The target is a bacterial 4-vinyl reductase (4VR) domain-containing protein.

Target sequence: MKGIIFNLFEELVVGRGGERVWDQLLTDADLTGGYTSLGTYRDDELATLVGAFAEDQDSTGVEVQRAFGRHAIVALAERYPQFFEPHAHTVDFLLTLNDVIHTEVRKLHAEANPPTFEFERSGPSTLRIGYGSDRRMCAFAEGMIAGATEHFGEDVSITQPRCQQDGAADCVLVCEFRARA

Starting minibinder: MSESSEIIIRAMLSILKKLKENGNREKIEFIYIMFELFYSPLGGIPLDFTEEQDEELRRLMDN

Here is the predicted structure of the unmutated complex.
């Protein structure tokens, strides 16, 4: 996992509890920290820090992941508003990002299957998200979608009509966006 | 490690290279961070950068 993910998590922690809490999480986890944005680190370092912060906040790992996903997108919208502003709705923003990546994949390998994480419009205000992992990071994904809707002044309802735990080949999230009243 | 991981990483690096050649420095950082947020922690495909790919990423992200 790249250090930019840890840098964004540090921002969440510092924003809620200050630099002292961040230093305490690292000390308690026996982690050095000093995450450089392009450095590569183990996934279990992030999982440990998420769990430790959940305990510090009297919360859960799921809720910390959701807060983290929201923070990551809200922080990007504050730093790079020019890349959000051309889009009228969350769906349009997410589909533009997906199309850029898939177009380049097809140029490199014309018959390549898309990645296991992709967005597809299924209605005017409805997005279908497919992924092939049952990792417990879906709260992070939901948080990122919610963070995007916060920027666009929208709400989202998310359902999971297909799940690998039910014997399906992949997982599907259906996101229905609405203007916030 | 996986063929899908290599293809996805190569696609991302190709996008960043085009942005750098076109003078779109701010967009390089934005696209890279968005890529990492959606592909890295959601874990459907582990993104295993080679040393050469890591060096290329550092060059693309450098001023």

All structures and binding changes below are computed predictions, and none has been measured.

Trial 1 makes four swaps in the binder: Lys27→Leu, Leu37→Lys, Leu42→Val and Arg58→Ile. The variant's affinity is estimated to be close to that of the starting design, which remains the baseline. On helix 2, position 37 trades the target's Ala72 and Met144 for Ile5 and Phe140, position 42 trades target Met137 and Ala141 for Phe117 and Tyr131, and position 27 keeps target Phe83 while adding Gln82. On helix 3, Ile58 only grazes target Leu38. The pose shifts, so new contacts may be making up for lost ones.

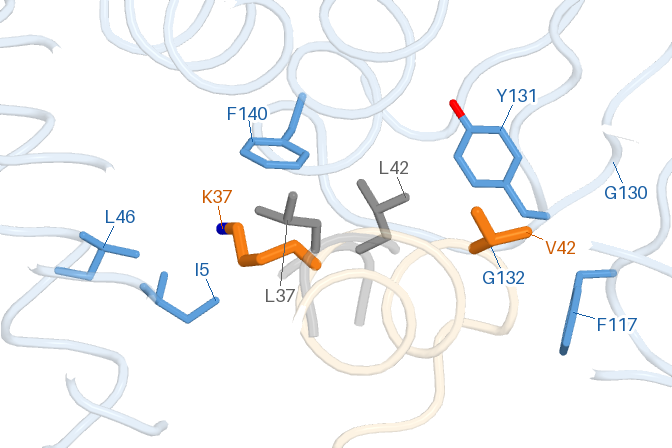
Leu42→Val and Leu37→Lys near target Ile5, Phe117, Tyr131 and Phe140, with the old binder laid onto the new pose, old side chains gray, new ones orange and target residues blue. In every panel, a dashed line is a polar contact in that particular model; the text counts only contacts that most of the models share.

Trial 2 is Ile7→Val, on helix 1. Were the binder to take it on, the expected result would be no real change in binding. Valine is a carbon shorter but still reaches the target's His109 and also meets its Val105, so either branched hydrophobe seems to serve. The baseline keeps isoleucine.

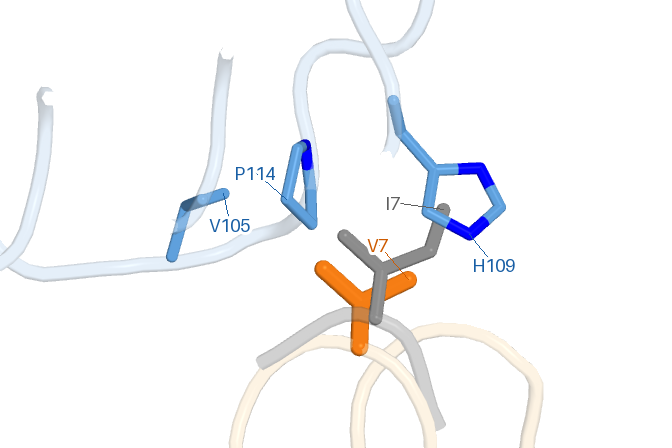
Ile7→Val beside target Val105, His109 and Pro114.

Trial 3 pairs Arg10→Thr with Glu26→His, and predicted affinity holds steady. Thr10 rests against target Leu108, which the arginine only brushed. His26 gives up the glutamate's hydrogen bond to target Gln82 and its packing on target Phe83. Either those contacts matter little or small gains elsewhere offset them. Neither swap is kept.

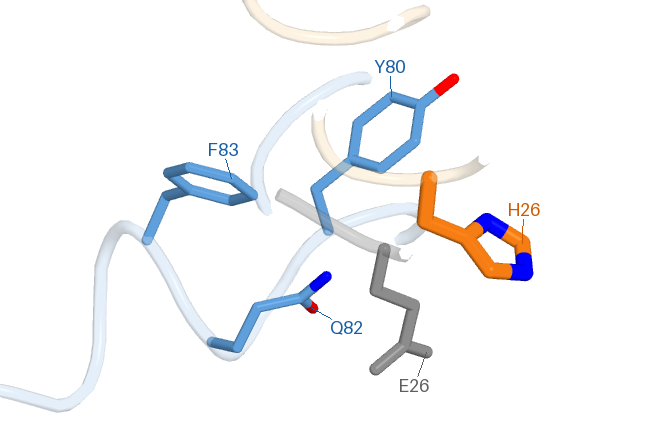
Glu26→His with target Tyr80, Gln82 and Phe83.

Trial 4 combines Phe35→Tyr and Phe49→Tyr, and the prediction flags a possible affinity gain. Both rings keep their partners: target Ile101 for position 35 on helix 2, and target Lys2 for position 49 in the following loop. The added hydroxyl of Tyr35 also hydrogen bonds to the backbone of target Ile101, while the binder's Tyr32 gains a bond to the backbone of target Ser37. Adding a polar anchor without sacrificing packing is a plausible benefit, though neither swap is tested alone. Both enter the baseline.

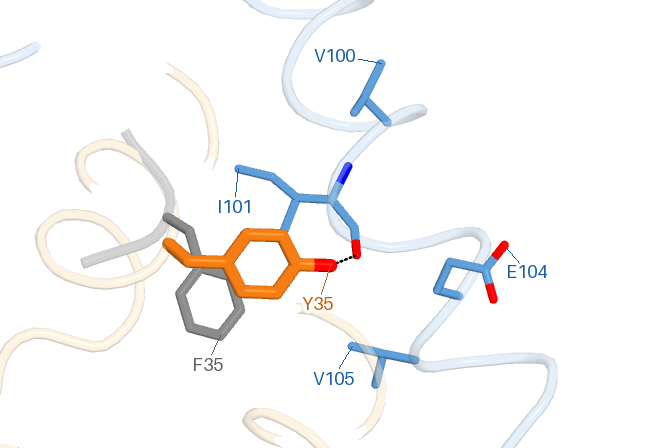
Phe35→Tyr among target Val100, Ile101, Glu104 and Val105.

Trial 5 brings Phe30→Ile, Ile33→Tyr, Pro46→Tyr and Leu57→Trp. Predicted affinity after these swaps is sharply reduced. In the baseline, Phe30 sits among the target's Leu76, Tyr80, Phe83, Phe84 and Phe93, Ile33 meets target Ile4 and Leu76, Leu57 covers target Leu38, and Pro46 skims target Asp43. The variant cannot be placed reliably on the target, so its contacts offer no explanation. Three larger aromatic side chains might crowd the interface or the fold, but that is a guess. All four swaps are dropped.

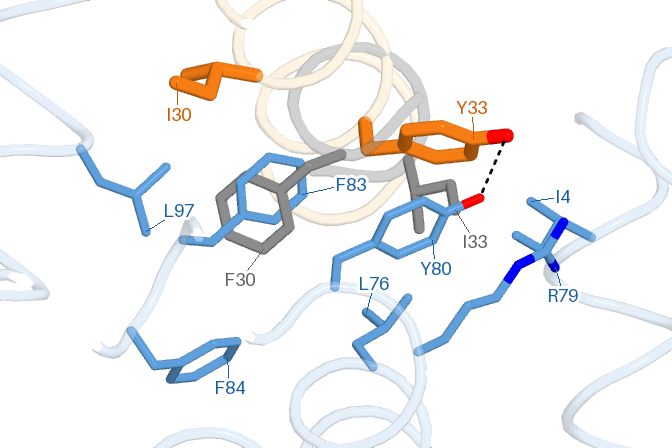
Ile33→Tyr and Phe30→Ile with target Ile4, Leu76, Tyr80, Phe83 and Phe84.

Trial 6 is Pro41→Val, near the end of helix 2, and its affinity is estimated to be higher than the baseline's. The proline lay against target Met1 and Asp43. Valine keeps the first, reaches the target's hydrophobic Ile5 and Phe140, and makes a backbone hydrogen bond to target Arg135. Nearby, the binder's Tyr39 gains a bond to the backbone of target Ile101. Better nonpolar packing and release from proline's backbone constraint could both contribute. Val41 is carried forward.

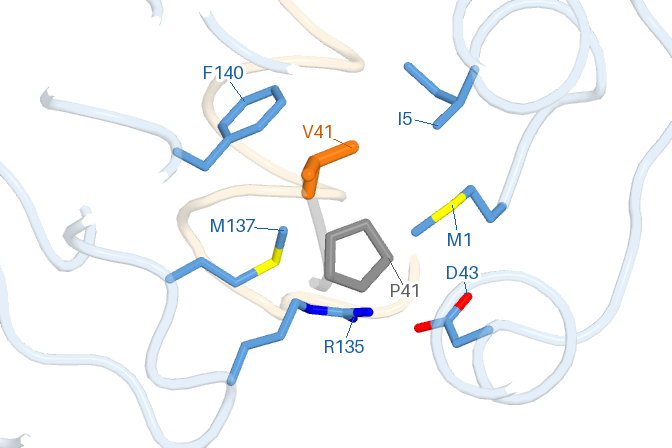
Pro41→Val with target Met1, Ile5, Asp43, Arg135 and Phe140.

Trial 7 tries Lys27→Met, Ser40→Asp, Val41→Ile and Leu42→Pro. Taking these on would be expected to weaken binding. Leu42 had touched the target's Phe117, Tyr131, Met137, Phe140 and Ala141, with backbone hydrogen bonds to target Tyr131 and Ser133. Proline, which has no backbone NH to donate, loses all of these and lies against target Met1 and Leu46. Asp40 puts a negative charge near target Asp43, while positions 27 and 41 retain hydrophobic contacts. A distorted helix end and charge repulsion are both reasonable suspects. The baseline stands.

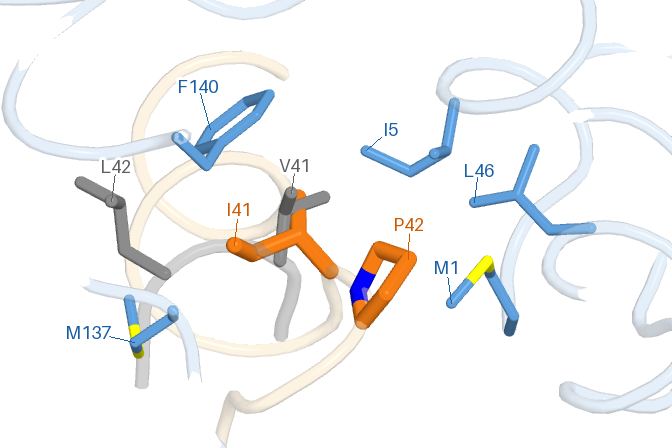
Leu42→Pro and Val41→Ile near target Met1, Ile5, Leu46, Met137 and Phe140, with the old binder laid onto the new pose.

Trial 8 is Ile15→Leu, on helix 1, and computed affinity stays about level. Both isomers lie against target Glu104, so moving the side chain's branch point appears to matter little. The swap is not adopted.

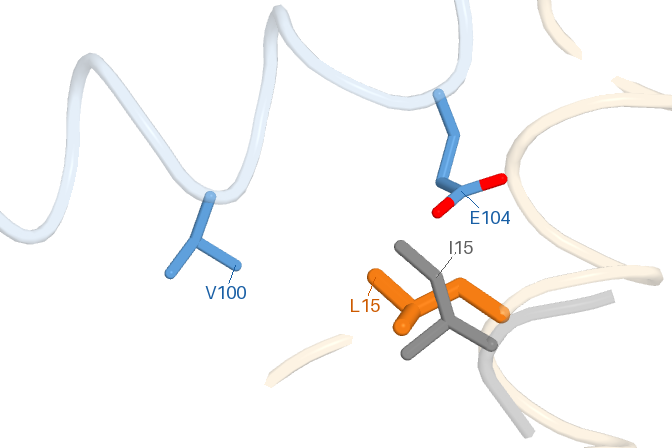
Ile15→Leu beside target Val100 and Glu104.

Trial 9 joins Ile15→Leu to Gly43→Met, which the prediction flags as possibly neutral. Leu15 again meets target Glu104. At the tip of helix 2, methionine spreads over the target's Pro115, Phe117, Tyr131 and Ser133, but the glycine's backbone hydrogen bond to that serine disappears. So does the bond from binder Tyr39 to target Ile101. The extra packing may only repay these losses, and the baseline is unchanged.

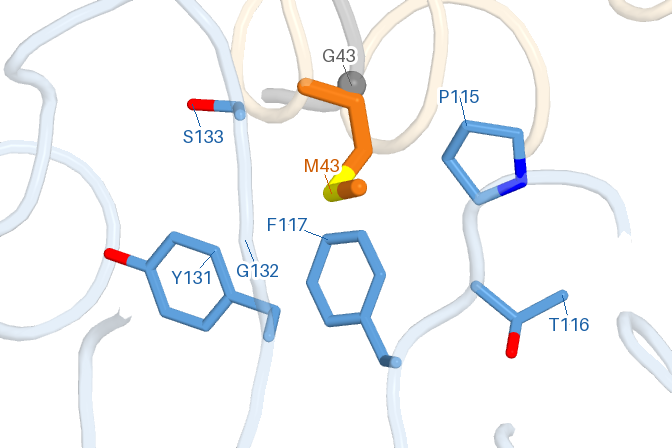
Gly43→Met with target Pro115, Phe117, Tyr131 and Ser133.

Trial 10 puts Glu29→Met, Phe30→Val, Ile31→Pro and Gly43→Glu into helix 2. Modelled affinity afterwards is essentially unchanged. Met29 still touches target Tyr80 but loses the hydrogen bond, Val30 retains only target Tyr80 and Phe83 from the ring's broader patch, and position 31 goes from marginal contact to none that persists. Glu43 replaces the bond to target Ser133 with bonds to target Thr116 and the backbone of target Phe117, which may compensate. The contacts don't explain why a mid-helix proline is tolerated. None of the four is kept.

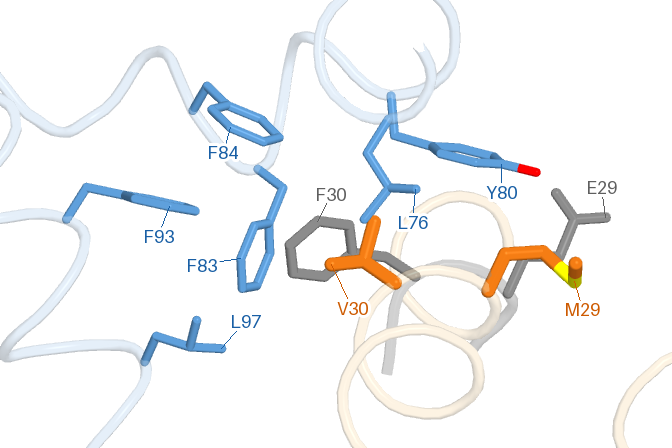
Phe30→Val and Glu29→Met facing target Leu76, Tyr80, Phe83, Phe84 and Leu97.

Trial 11 makes Phe38→Met and Leu57→Met, and affinity is estimated to fall below the baseline's. Phe38 occupied a hydrophobic pocket formed by the target's Leu97, Ile101, Phe117, Phe119 and Met144. Its replacement no longer reaches target Leu97 or Met144, and Met57 has only a glancing contact with target Leu38. Flexible methionine probably fills these sites less well, though the cost cannot be divided between them. Both swaps are discarded.

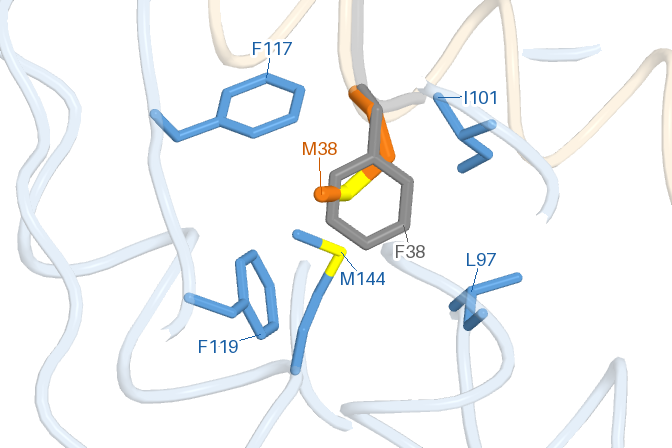
Phe38→Met among target Leu97, Ile101, Phe117, Phe119 and Met144.

Trial 12 is Leu57→Asp alone. Were the binder to adopt it, the predicted result would be a large loss of binding. Aspartate forms a salt bridge with target Lys2 but abandons the packing on target Leu38. The binder's Tyr32 also loses its contact with target Ile4 and its bond to target Ser37. This suggests that leucine both covers a nonpolar spot and supports the neighbouring helix, jobs that an added charge pair cannot do. Leu57 stays.

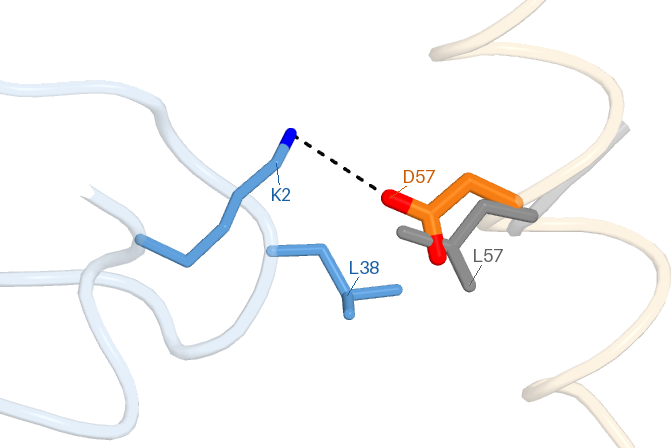
Leu57→Asp with target Lys2 and Leu38.

Trial 13 tests Gly43→Met by itself, and predicted affinity holds steady. Methionine settles on target Pro115 and Phe117, while the backbone bond to target Ser133 and the bond from binder Tyr39 to target Ile101 are again lost. It looks like the same even trade as in trial 9, and the baseline keeps glycine.

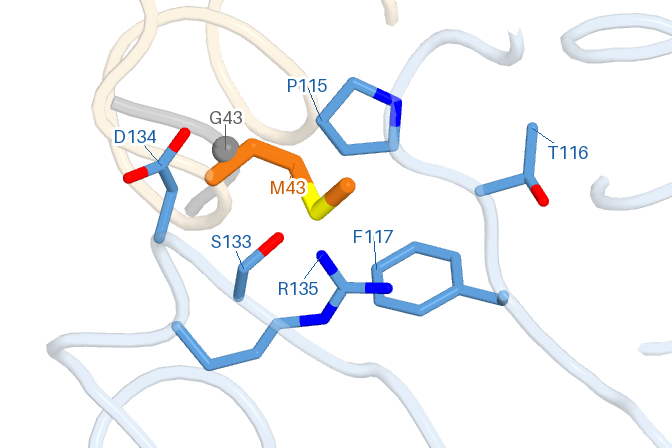
Gly43→Met near target Pro115, Thr116, Phe117 and Ser133.

Trial 14 combines Ile15→Leu, Glu36→Gln, Leu42→Ala and Gly43→Met. The prediction flags a possible gain in affinity. Leu15 stays on target Glu104, and Gln36 adds target Ile4 to the glutamate's partners, target Lys2 and Ile5. Ala42 keeps only target Phe140 from the leucine's broad contact. Met43, however, now covers the target's Pro115, Thr116, Phe117 and Tyr131 while preserving the backbone bond to target Ser133.

Leu15 and Met43 were neutral separately and together, so the difference presumably involves Gln36, Ala42 or their interplay with those two. Perhaps a small neighbour lets methionine pack without displacing the backbone. All four swaps enter the baseline.

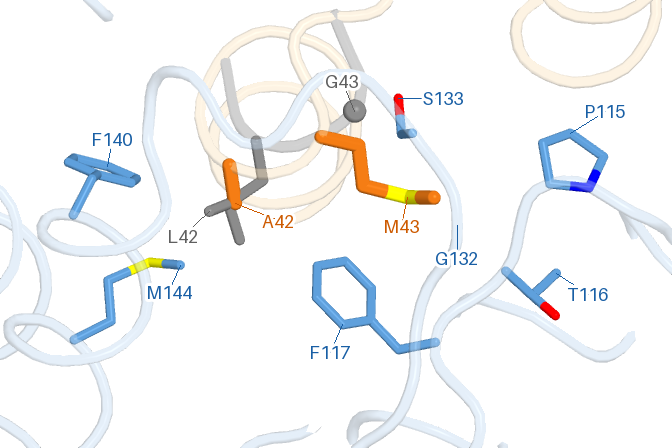
Leu42→Ala and Gly43→Met with target Pro115, Thr116, Phe117, Ser133 and Phe140.

Trial 15 makes Lys18→Arg and Glu26→Asp, after which computed affinity is about the same. Arg18 reproduces the salt bridge to target Glu104, along with the proximity to the like-charged target Lys107. Asp26 still bonds to target Gln82 and touches target Tyr80 and Phe83. Unchanged charges and partners probably account for the flat result, and neither swap is retained.

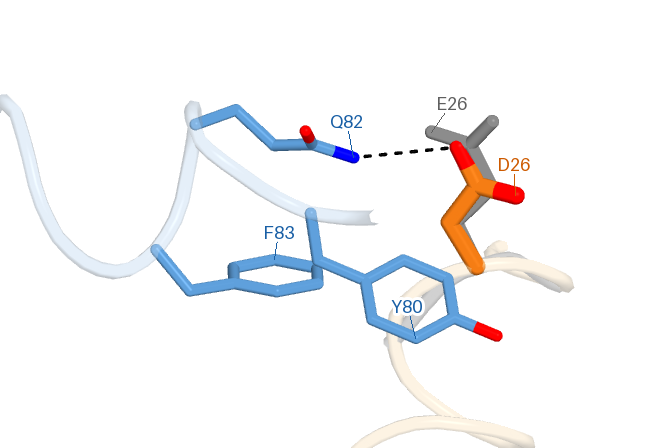
Glu26→Asp beside target Tyr80, Gln82 and Phe83.

Trial 16 is Asp62→Leu, in the binder's tail, with affinity estimated to be close to the baseline's. The aspartate had no lasting target contact, whereas leucine reaches target Leu38. The binder's Leu57 and Met61 already cover that residue, so further packing may add little. The swap is left out.

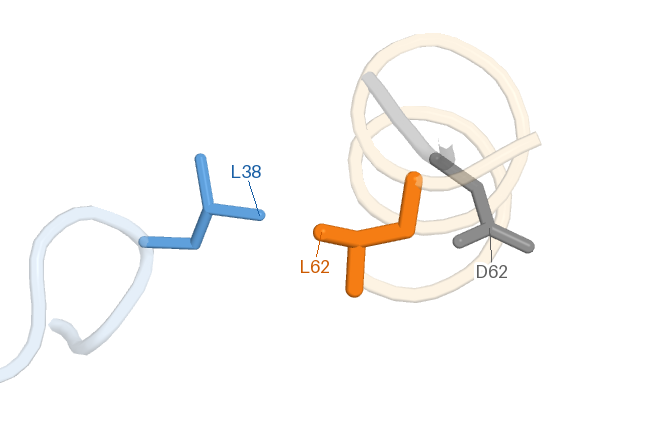
Asp62→Leu next to target Leu38.

Trial 17 pairs Ala11→Met with Phe30→Met. Adopting them would be expected to leave binding much as it is. Met11 keeps target Val105 and exchanges target Glu104 for Pro114. Met30 loses target Phe93 but holds the target's Leu76, Tyr80, Phe83 and Phe84. Along with trial 10, this suggests that position 30 need not be aromatic, at least with these accompanying swaps. The baseline stays.

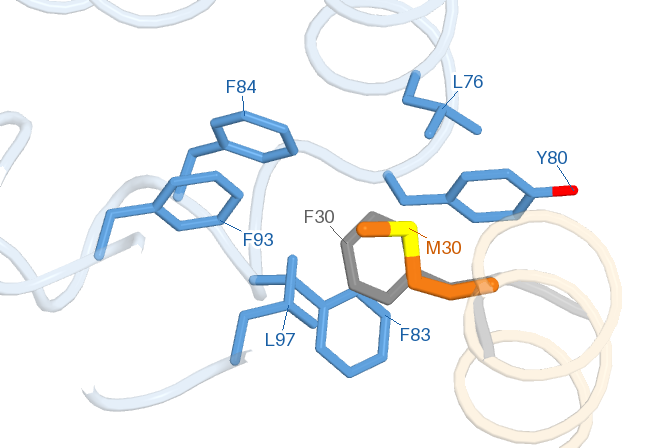
Phe30→Met among target Leu76, Tyr80, Phe83, Phe84 and Phe93.

The best design overall comes from trial 14. It carries Ile15→Leu, Phe35→Tyr, Glu36→Gln, Pro41→Val, Leu42→Ala, Gly43→Met and Phe49→Tyr, and is predicted to bind far better than the start, with a confidently modelled interface.

Final sequence: MSESSEIIIRAMLSLLKKLKENGNREKIEFIYIMYQLFYSVAMGIPLDYTEEQDEELRRLMDN

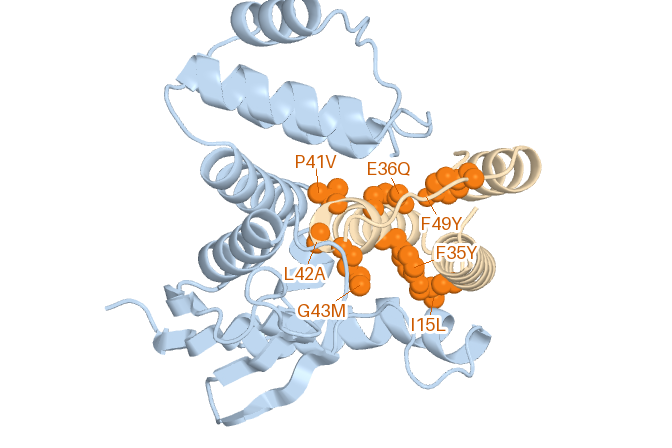
The whole final complex, with the target pale blue, the binder pale orange and side chains that differ from the start as orange spheres.

For this target, the predictions favor a largely hydrophobic face on binder helix 2, edged with hydrogen bonds. Phe38 fills the pocket around target Leu97, Phe117 and Met144, and nonpolar residues at 30, 33, 34 and 37 cover the adjoining surface, with some latitude at 30. Tyr35 and Tyr39 combine ring packing with hydrogen bonds at target Ile101 and His102. At the helix end, valine is favored over proline at 41, the only gain traced to a single swap. A small residue at 42 with methionine at 43 is favored as part of the set that includes Leu15 and Gln36.

Outside that helix, the predictions favor leucine at 57 against target Leu38, and the best design meets target Lys2 with Tyr49 and Asp54. Helix 1 accepts conservative swaps at 7, 15 and 18, with either lysine or arginine at 18 pairing with target Glu104.

The clearest thing to avoid is aspartate at 57, even though it offers a salt bridge. The predictions also disfavor the combinations that put methionine at 38 and 57, proline at 42 with an acid at 40, or bulky aromatics at 33, 46 and 57 with isoleucine at 30, although no single swap in those groups can be assigned the loss.